Nanobody substitutions against a bacterial plasmid stabilization protein

The target was a plasmid stabilization protein from the bacterial candidate phyla, and the sequence used may represent a single domain of it.

Target sequence: MQIRYHKNFEKHFRLLPEKLKQKTKFIIARFIQEPTHSSLRNHPLTGRLKGKRAISVTGNLRIIFEEYNNYVIVLMLDIGTHNQIY

Starting nanobody (VHH) sequence: QVQLVESGGGLVQAGGSLRLSCAASGFTISTLIIYWYRQAPGKEREWVAAINGFDGLTEYADSVKGRFTISRDNAKNTVYLQMNSLKPEDTAVYYCYVYIGRKYWGQGTQVTVSA

The site on the target ran along a helical stretch bearing Q22, K23, F26, A29, R30 and Q33, and continued into the loop residues E34 and H37. It offered an aromatic ring and a small nonpolar side chain among charged and polar neighbours. Residues are numbered sequentially along each chain, not by an antibody scheme.

All structures and binding changes described here were computed from modelled interfaces, not measured. Each design was made from the best one so far, called the reference, and compared with it. The starting nanobody was the first reference.

1. I33F placed an aromatic ring in the binder's CDR1, where isoleucine had rested against target F26, A29 and R30 and made a backbone hydrogen bond to target Q33. Predicted affinity fell sharply. The variant could not be placed on the target with confidence, so its contacts were unknown. The ring may have been too bulky for the space that isoleucine filled.

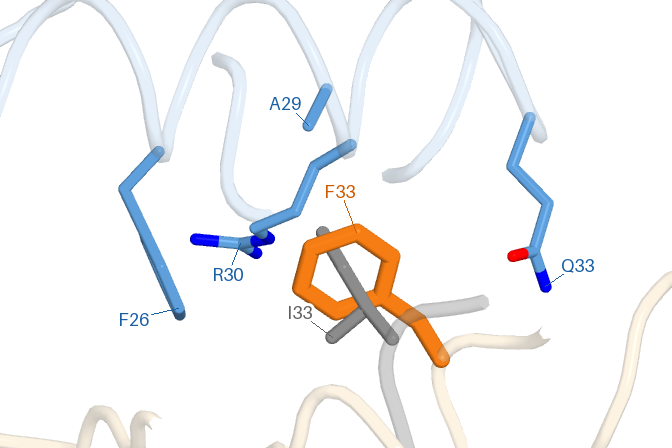
I33F beside target F26, A29, R30 and Q33, with the old side chain in gray, the new one in orange and target residues in blue. Each close-up shows one of several predicted models, with close polar atoms joined by dashes; the discussion ignores those that don't recur across predictions.

2. I33T exchanged the same isoleucine, seated on target F26, A29 and R30, for a smaller residue with a hydroxyl group. The predicted effect was strongly negative, and no reliable binding arrangement emerged. Threonine shares isoleucine's branching next to the backbone, which suggested that branching was insufficient without the nonpolar bulk to cover this patch.

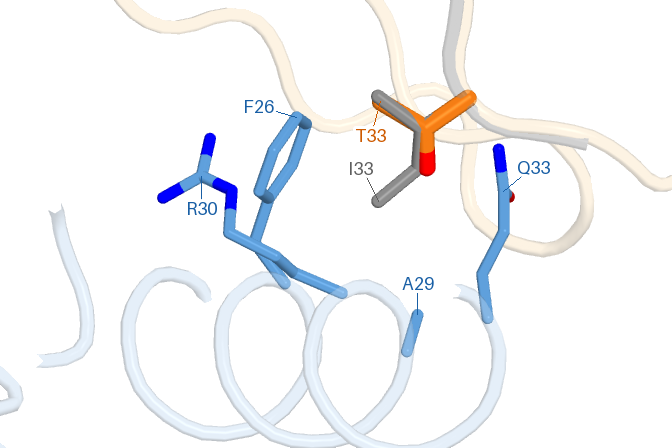
I33T laid onto the earlier design's pose, with target F26, A29, R30 and Q33.

3. Y99H altered a CDR3 tyrosine that lay against target E34 and formed a backbone hydrogen bond to target Q33. The substitution was predicted to diminish binding. Histidine kept both interactions, so the contacts did not explain the decline, although its smaller ring may have covered the surface less fully.

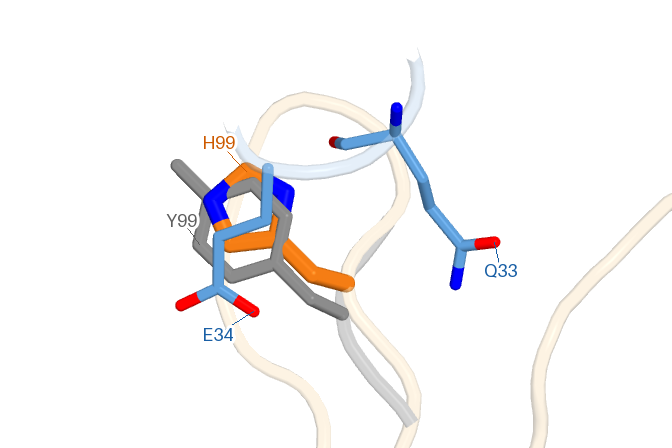
Y99H shown with target Q33 and E34.

4. Y97I put a branched hydrocarbon in place of the CDR3 tyrosine that hydrogen-bonded to target E34. Predicted affinity was much lower, and the binder's position on the target became uncertain. An isoleucine side chain cannot donate a hydrogen bond to a carboxylate, so loss of that bond, of the ring that positioned it, or of both was a plausible cause.

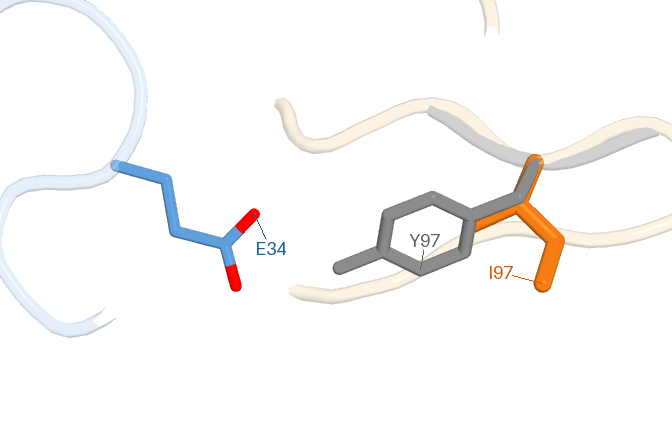
Y97I superimposed on the earlier design's pose, next to target E34.

5. Y99I replaced the binder tyrosine that met target Q33 and E34 with an aliphatic residue. This was predicted to be very harmful. The modelled complex was too uncertain for contacts to be read. Since histidine had cost less here, a flat ring with some polarity probably suited this position better than a branched, wholly nonpolar group.

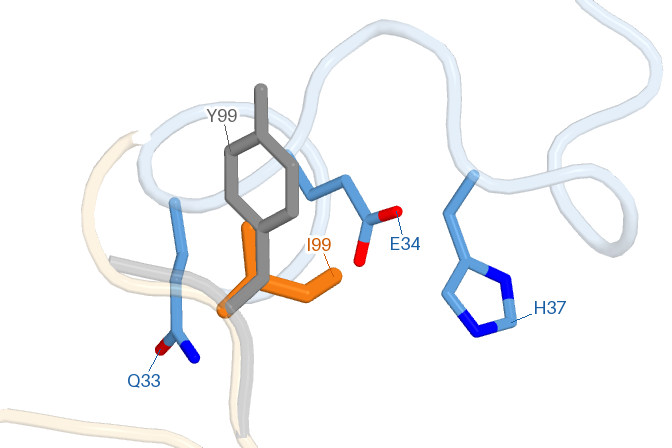
Y99I laid onto the earlier design's pose, near target Q33, E34 and H37.

6. E59R reversed the charge of a CDR2 glutamate that formed salt bridges with target K23 and R30 and touched F26. Predicted affinity fell. The arginine lay against K23 and F26, bringing its positive charge close to the lysine's, and binder L57 lost its contact with F26. Trading attraction for repulsion on this basic part of the helix was the likely cost.

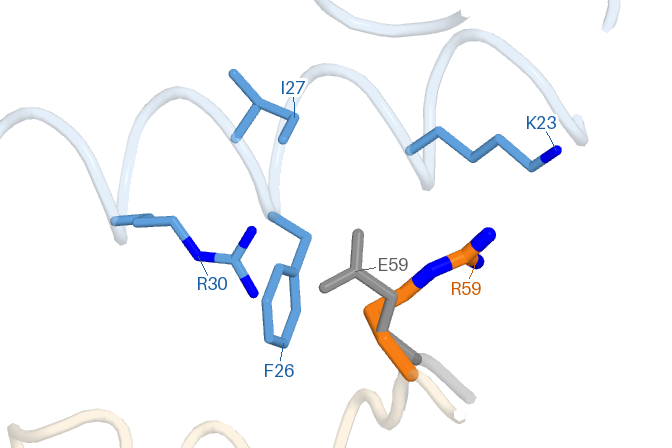
E59R among target K23, F26, I27 and R30.

7. I33L substituted an isomer for the CDR1 isoleucine that covered target F26, A29 and R30. The predicted effect was negative. Leucine touched the same residues and retained the backbone hydrogen bond to target Q33. It cost less than phenylalanine or threonine had, suggesting that size and nonpolar character preserved much of the fit while the exact shape still mattered.

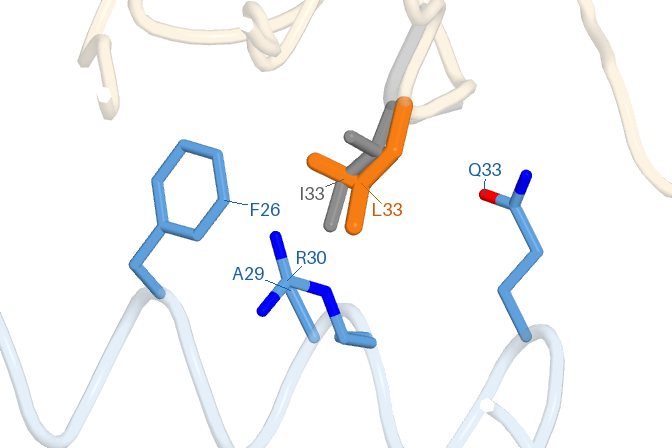
I33L with target F26, A29, R30 and Q33.

8. Y97K introduced a positive charge where the binder's tyrosine had hydrogen-bonded to target E34. It was predicted to diminish binding greatly, and the complex had no dependable geometry. Lysine can in principle pair with glutamate, but charge did not stand in for tyrosine here. Together with Y97I, this pointed to a need for the rigid ring and the hydroxyl it held in place.

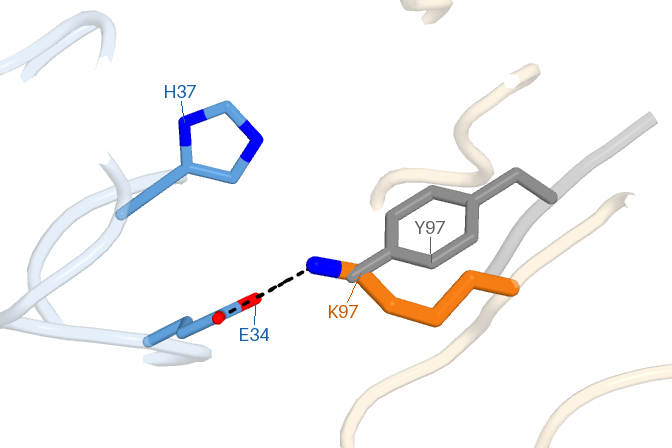
Y97K beside target E34 and H37.

9. N52G removed the side chain of a CDR2 asparagine that leaned on target F26. Predicted affinity was lower. Glycine only grazed F26, and binder A50 also lost its contact with that ring. The asparagine probably helped enclose F26, and the added flexibility of glycine may have loosened the neighbouring backbone.

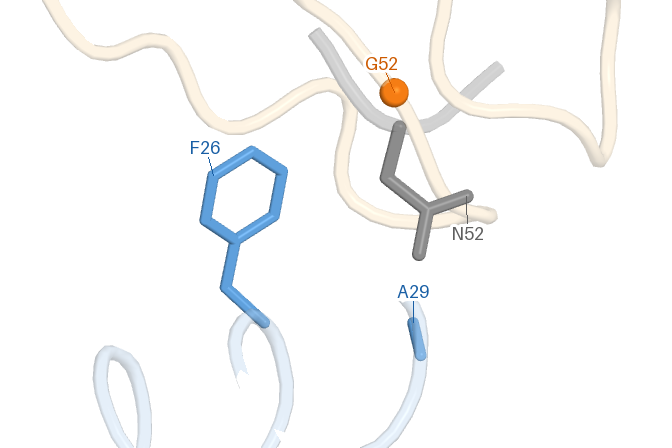
N52G shown with target F26 and A29.

10. L32R brought a long, charged side chain to the CDR1 position where leucine touched target Q33. The substitution was predicted to be harmful. Arginine still contacted Q33, but binder Y99 lost its backbone hydrogen bond to that residue and simply rested against it. A disturbance around Q33, which both CDR1 and CDR3 engaged, may have contributed.

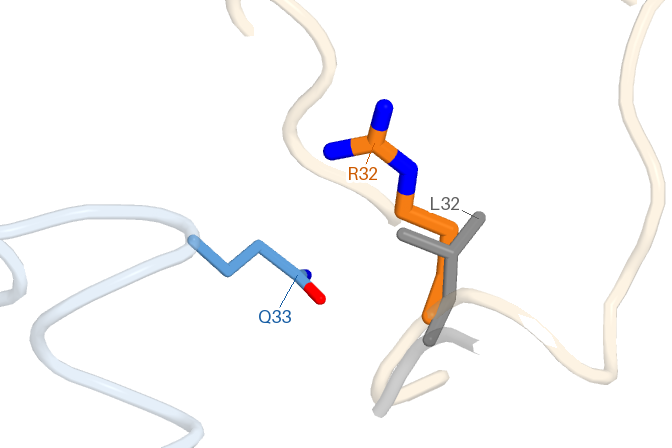
L32R next to target Q33.

11. L32I moved the branch point of that same binder leucine, alongside target Q33, without changing its size. Predicted affinity fell. Isoleucine maintained the contact with Q33, leaving no evident explanation at the interface. Both results at this position were consistent with a preference for leucine's shape within the loop.

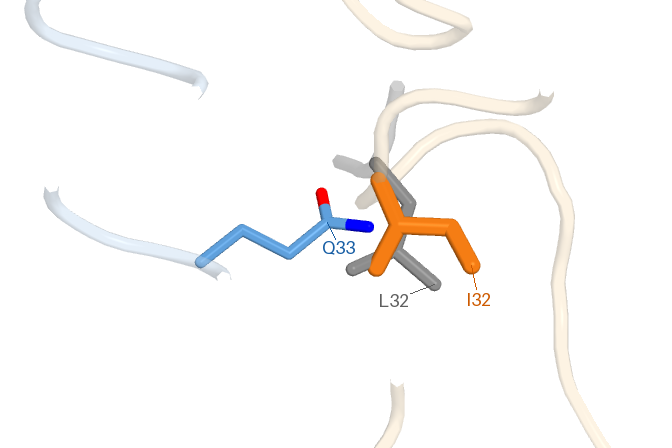
L32I next to target Q33.

12. I51L changed a CDR2 isoleucine that had only marginal contact with target F26. The predicted effect was severely negative, and the design lacked a trustworthy placement on the target. So faint a contact could hardly account for this. The residue at this position usually points into the nanobody core, so the substitution may have disturbed the support for binder A50 and N52.

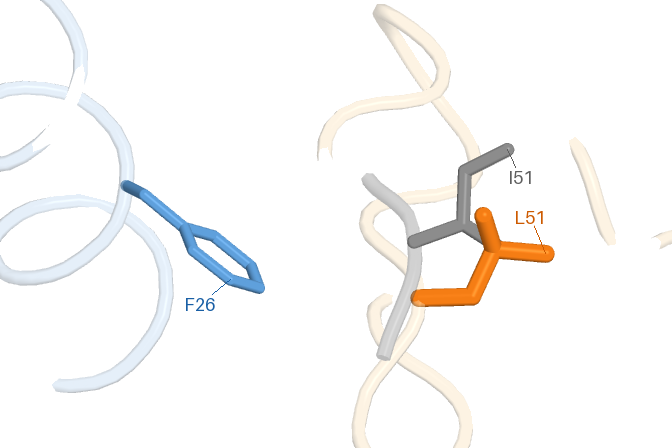
I51L shown with target F26.

13. G53A added a methyl group to a CDR2 glycine that had no consistent contact with the target. Predicted affinity rose, and this design became the reference. Alanine made no lasting contact either, so direct interactions did not explain the gain. Because alanine restricts the backbone more than glycine does, it may have steadied the loop in a shape suited to the site.

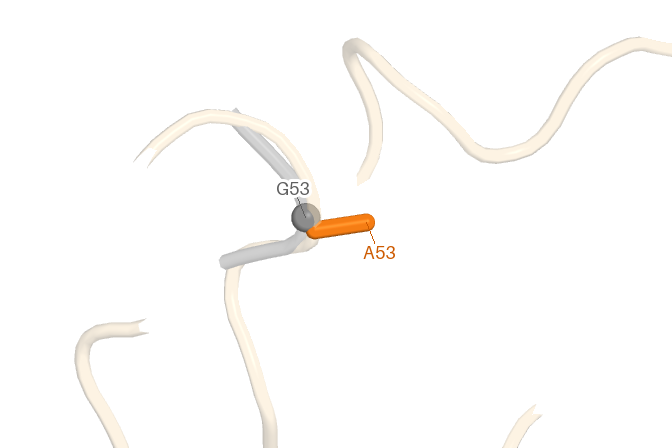
G53A, with no target residue near enough to be drawn.

14. L57Y, made with G53A in place, enlarged a CDR2 leucine that lay against target Q22 and F26 in the reference. It was predicted to boost binding, and the design carrying G53A+L57Y became the reference. Tyrosine contacted the same target residues. Its broad ring plausibly fitted better against F26, while its hydroxyl would be compatible with the polar surroundings of Q22.

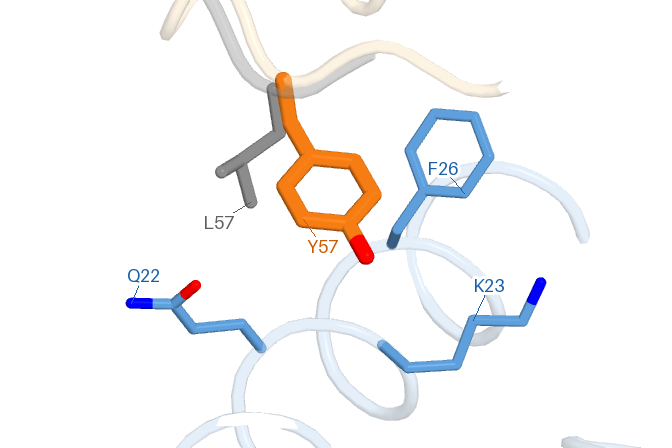
L57Y beside target Q22, K23 and F26.

15. F54Y added a hydroxyl to a CDR2 phenylalanine that did not regularly touch the target. Predicted affinity was essentially unchanged, and the substitution was not carried forward. Tyrosine likewise found no steady partner on the target, so the hydroxyl probably had little to add or disrupt.

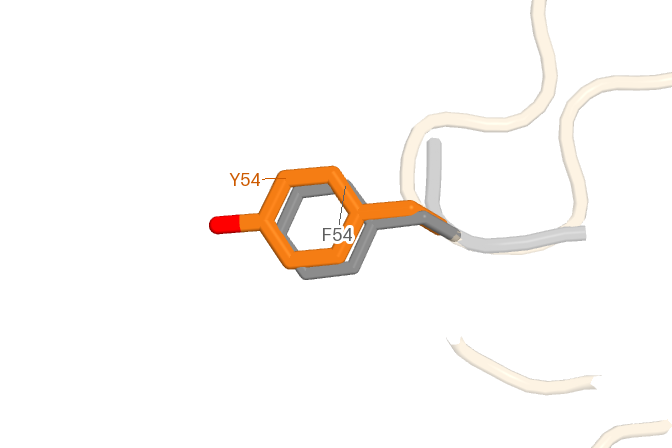
F54Y, with no target residue within drawing range.

16. Y35L put a nonpolar side chain in place of the CDR1 tyrosine that hydrogen-bonded to target R30 and rested on target H37. Predicted affinity fell steeply. Leucine scarcely reached either residue, and the salt bridge between binder E59 and R30 also disappeared. The likely problem was that the charged end of R30 was left at the interface without a polar partner.

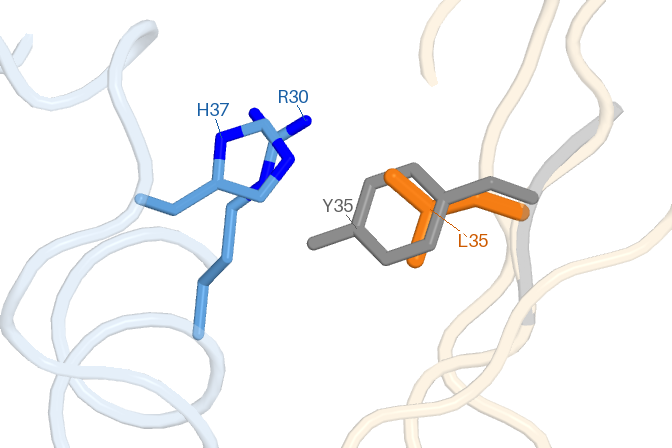
Y35L with target R30 and H37.

17. I33P introduced proline at the CDR1 position that sat on target F26, A29 and R30 and made a backbone hydrogen bond to Q33. This was predicted to be highly harmful, with no well-defined complex to inspect. Proline lacks a backbone amide hydrogen and constrains the chain, so it may have compromised the hydrogen bond as well as isoleucine's close fit.

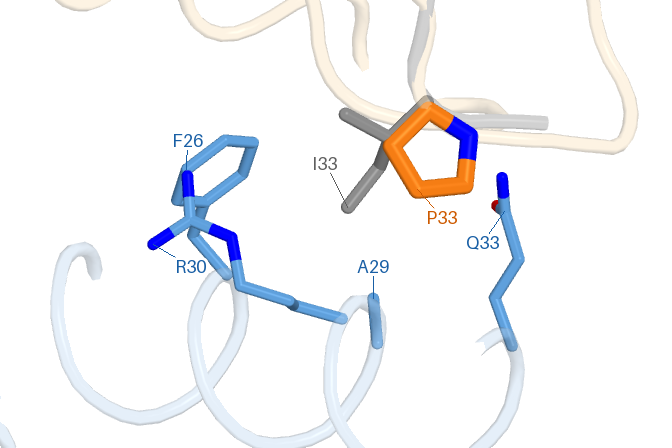
I33P placed on the earlier design's pose, with target F26, A29, R30 and Q33.

18. Y35D put a short, acidic side chain in place of the CDR1 tyrosine that engaged target R30 and H37. Predicted affinity was higher, and this design became the reference. Aspartate gave up the H37 contact but formed a salt bridge with R30, while binder E59 lost its own bridge to that arginine. Y35L had suffered similar losses with nothing in return, which suggested that giving R30 a polar partner, preferably a charged one, mattered more here than bulk.

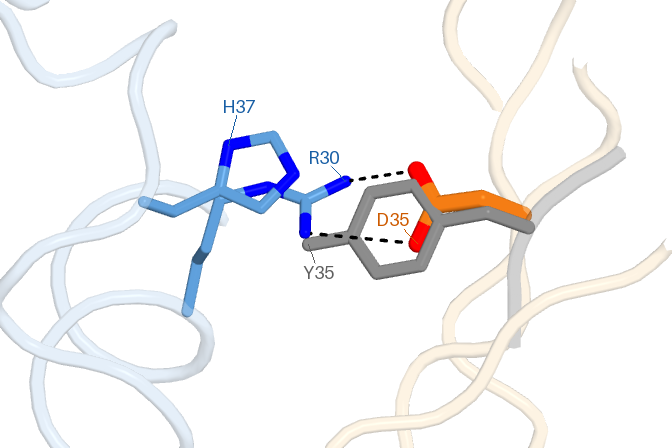
Y35D with target R30 and H37.

The best design overall was G53A+L57Y+Y35D. Its predicted affinity was much higher than that of the starting nanobody, and its interface was modelled with confidence. In that complex, binder Y57 lay across target Q22, K23 and F26, binder E59 paired with target K23, and binder D35 paired with target R30.

Final sequence: QVQLVESGGGLVQAGGSLRLSCAASGFTISTLIIDWYRQAPGKEREWVAAINAFDGYTEYADSVKGRFTISRDNAKNTVYLQMNSLKPEDTAVYYCYVYIGRKYWGQGTQVTVSA

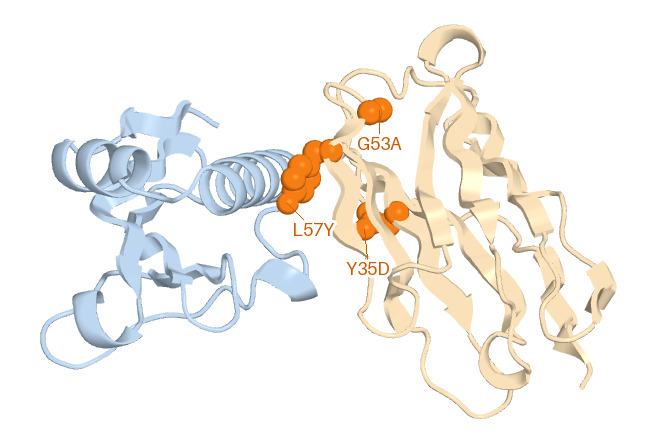
The whole final complex, with the target in pale blue, the binder in pale orange and the side chains changed by G53A+L57Y+Y35D as orange spheres.

Against this target, the predictions favored a binder that fitted closely around F26 and A29 and met the flanking positive charges with acidic side chains. Binder position 33 called for isoleucine, since larger, smaller, cyclic and even isomeric replacements all lowered predicted affinity. Asparagine at 52 and tyrosine at 57 added cover for target F26, while aspartate at 35 and glutamate at 59 gave target R30 and K23 each a partner. Toward target Q33 and E34, the preferred binder residues were leucine at 32 and tyrosines at 97 and 99. The binder's framework Y37 hydrogen-bonded to target H37, but it was never varied, so its importance remained untested.

Away from the main contacts, the predictions favored isoleucine at binder position 51 and alanine at 53, and accepted either phenylalanine or tyrosine at 54. They argued against a positive charge at 59, a purely nonpolar residue at 35, removal of the side chain at 52, and loss of the rings at 97 and 99. Even exchanges between leucine and isoleucine deserved caution, as they were predicted to diminish binding at 32, at 33 and most of all at 51.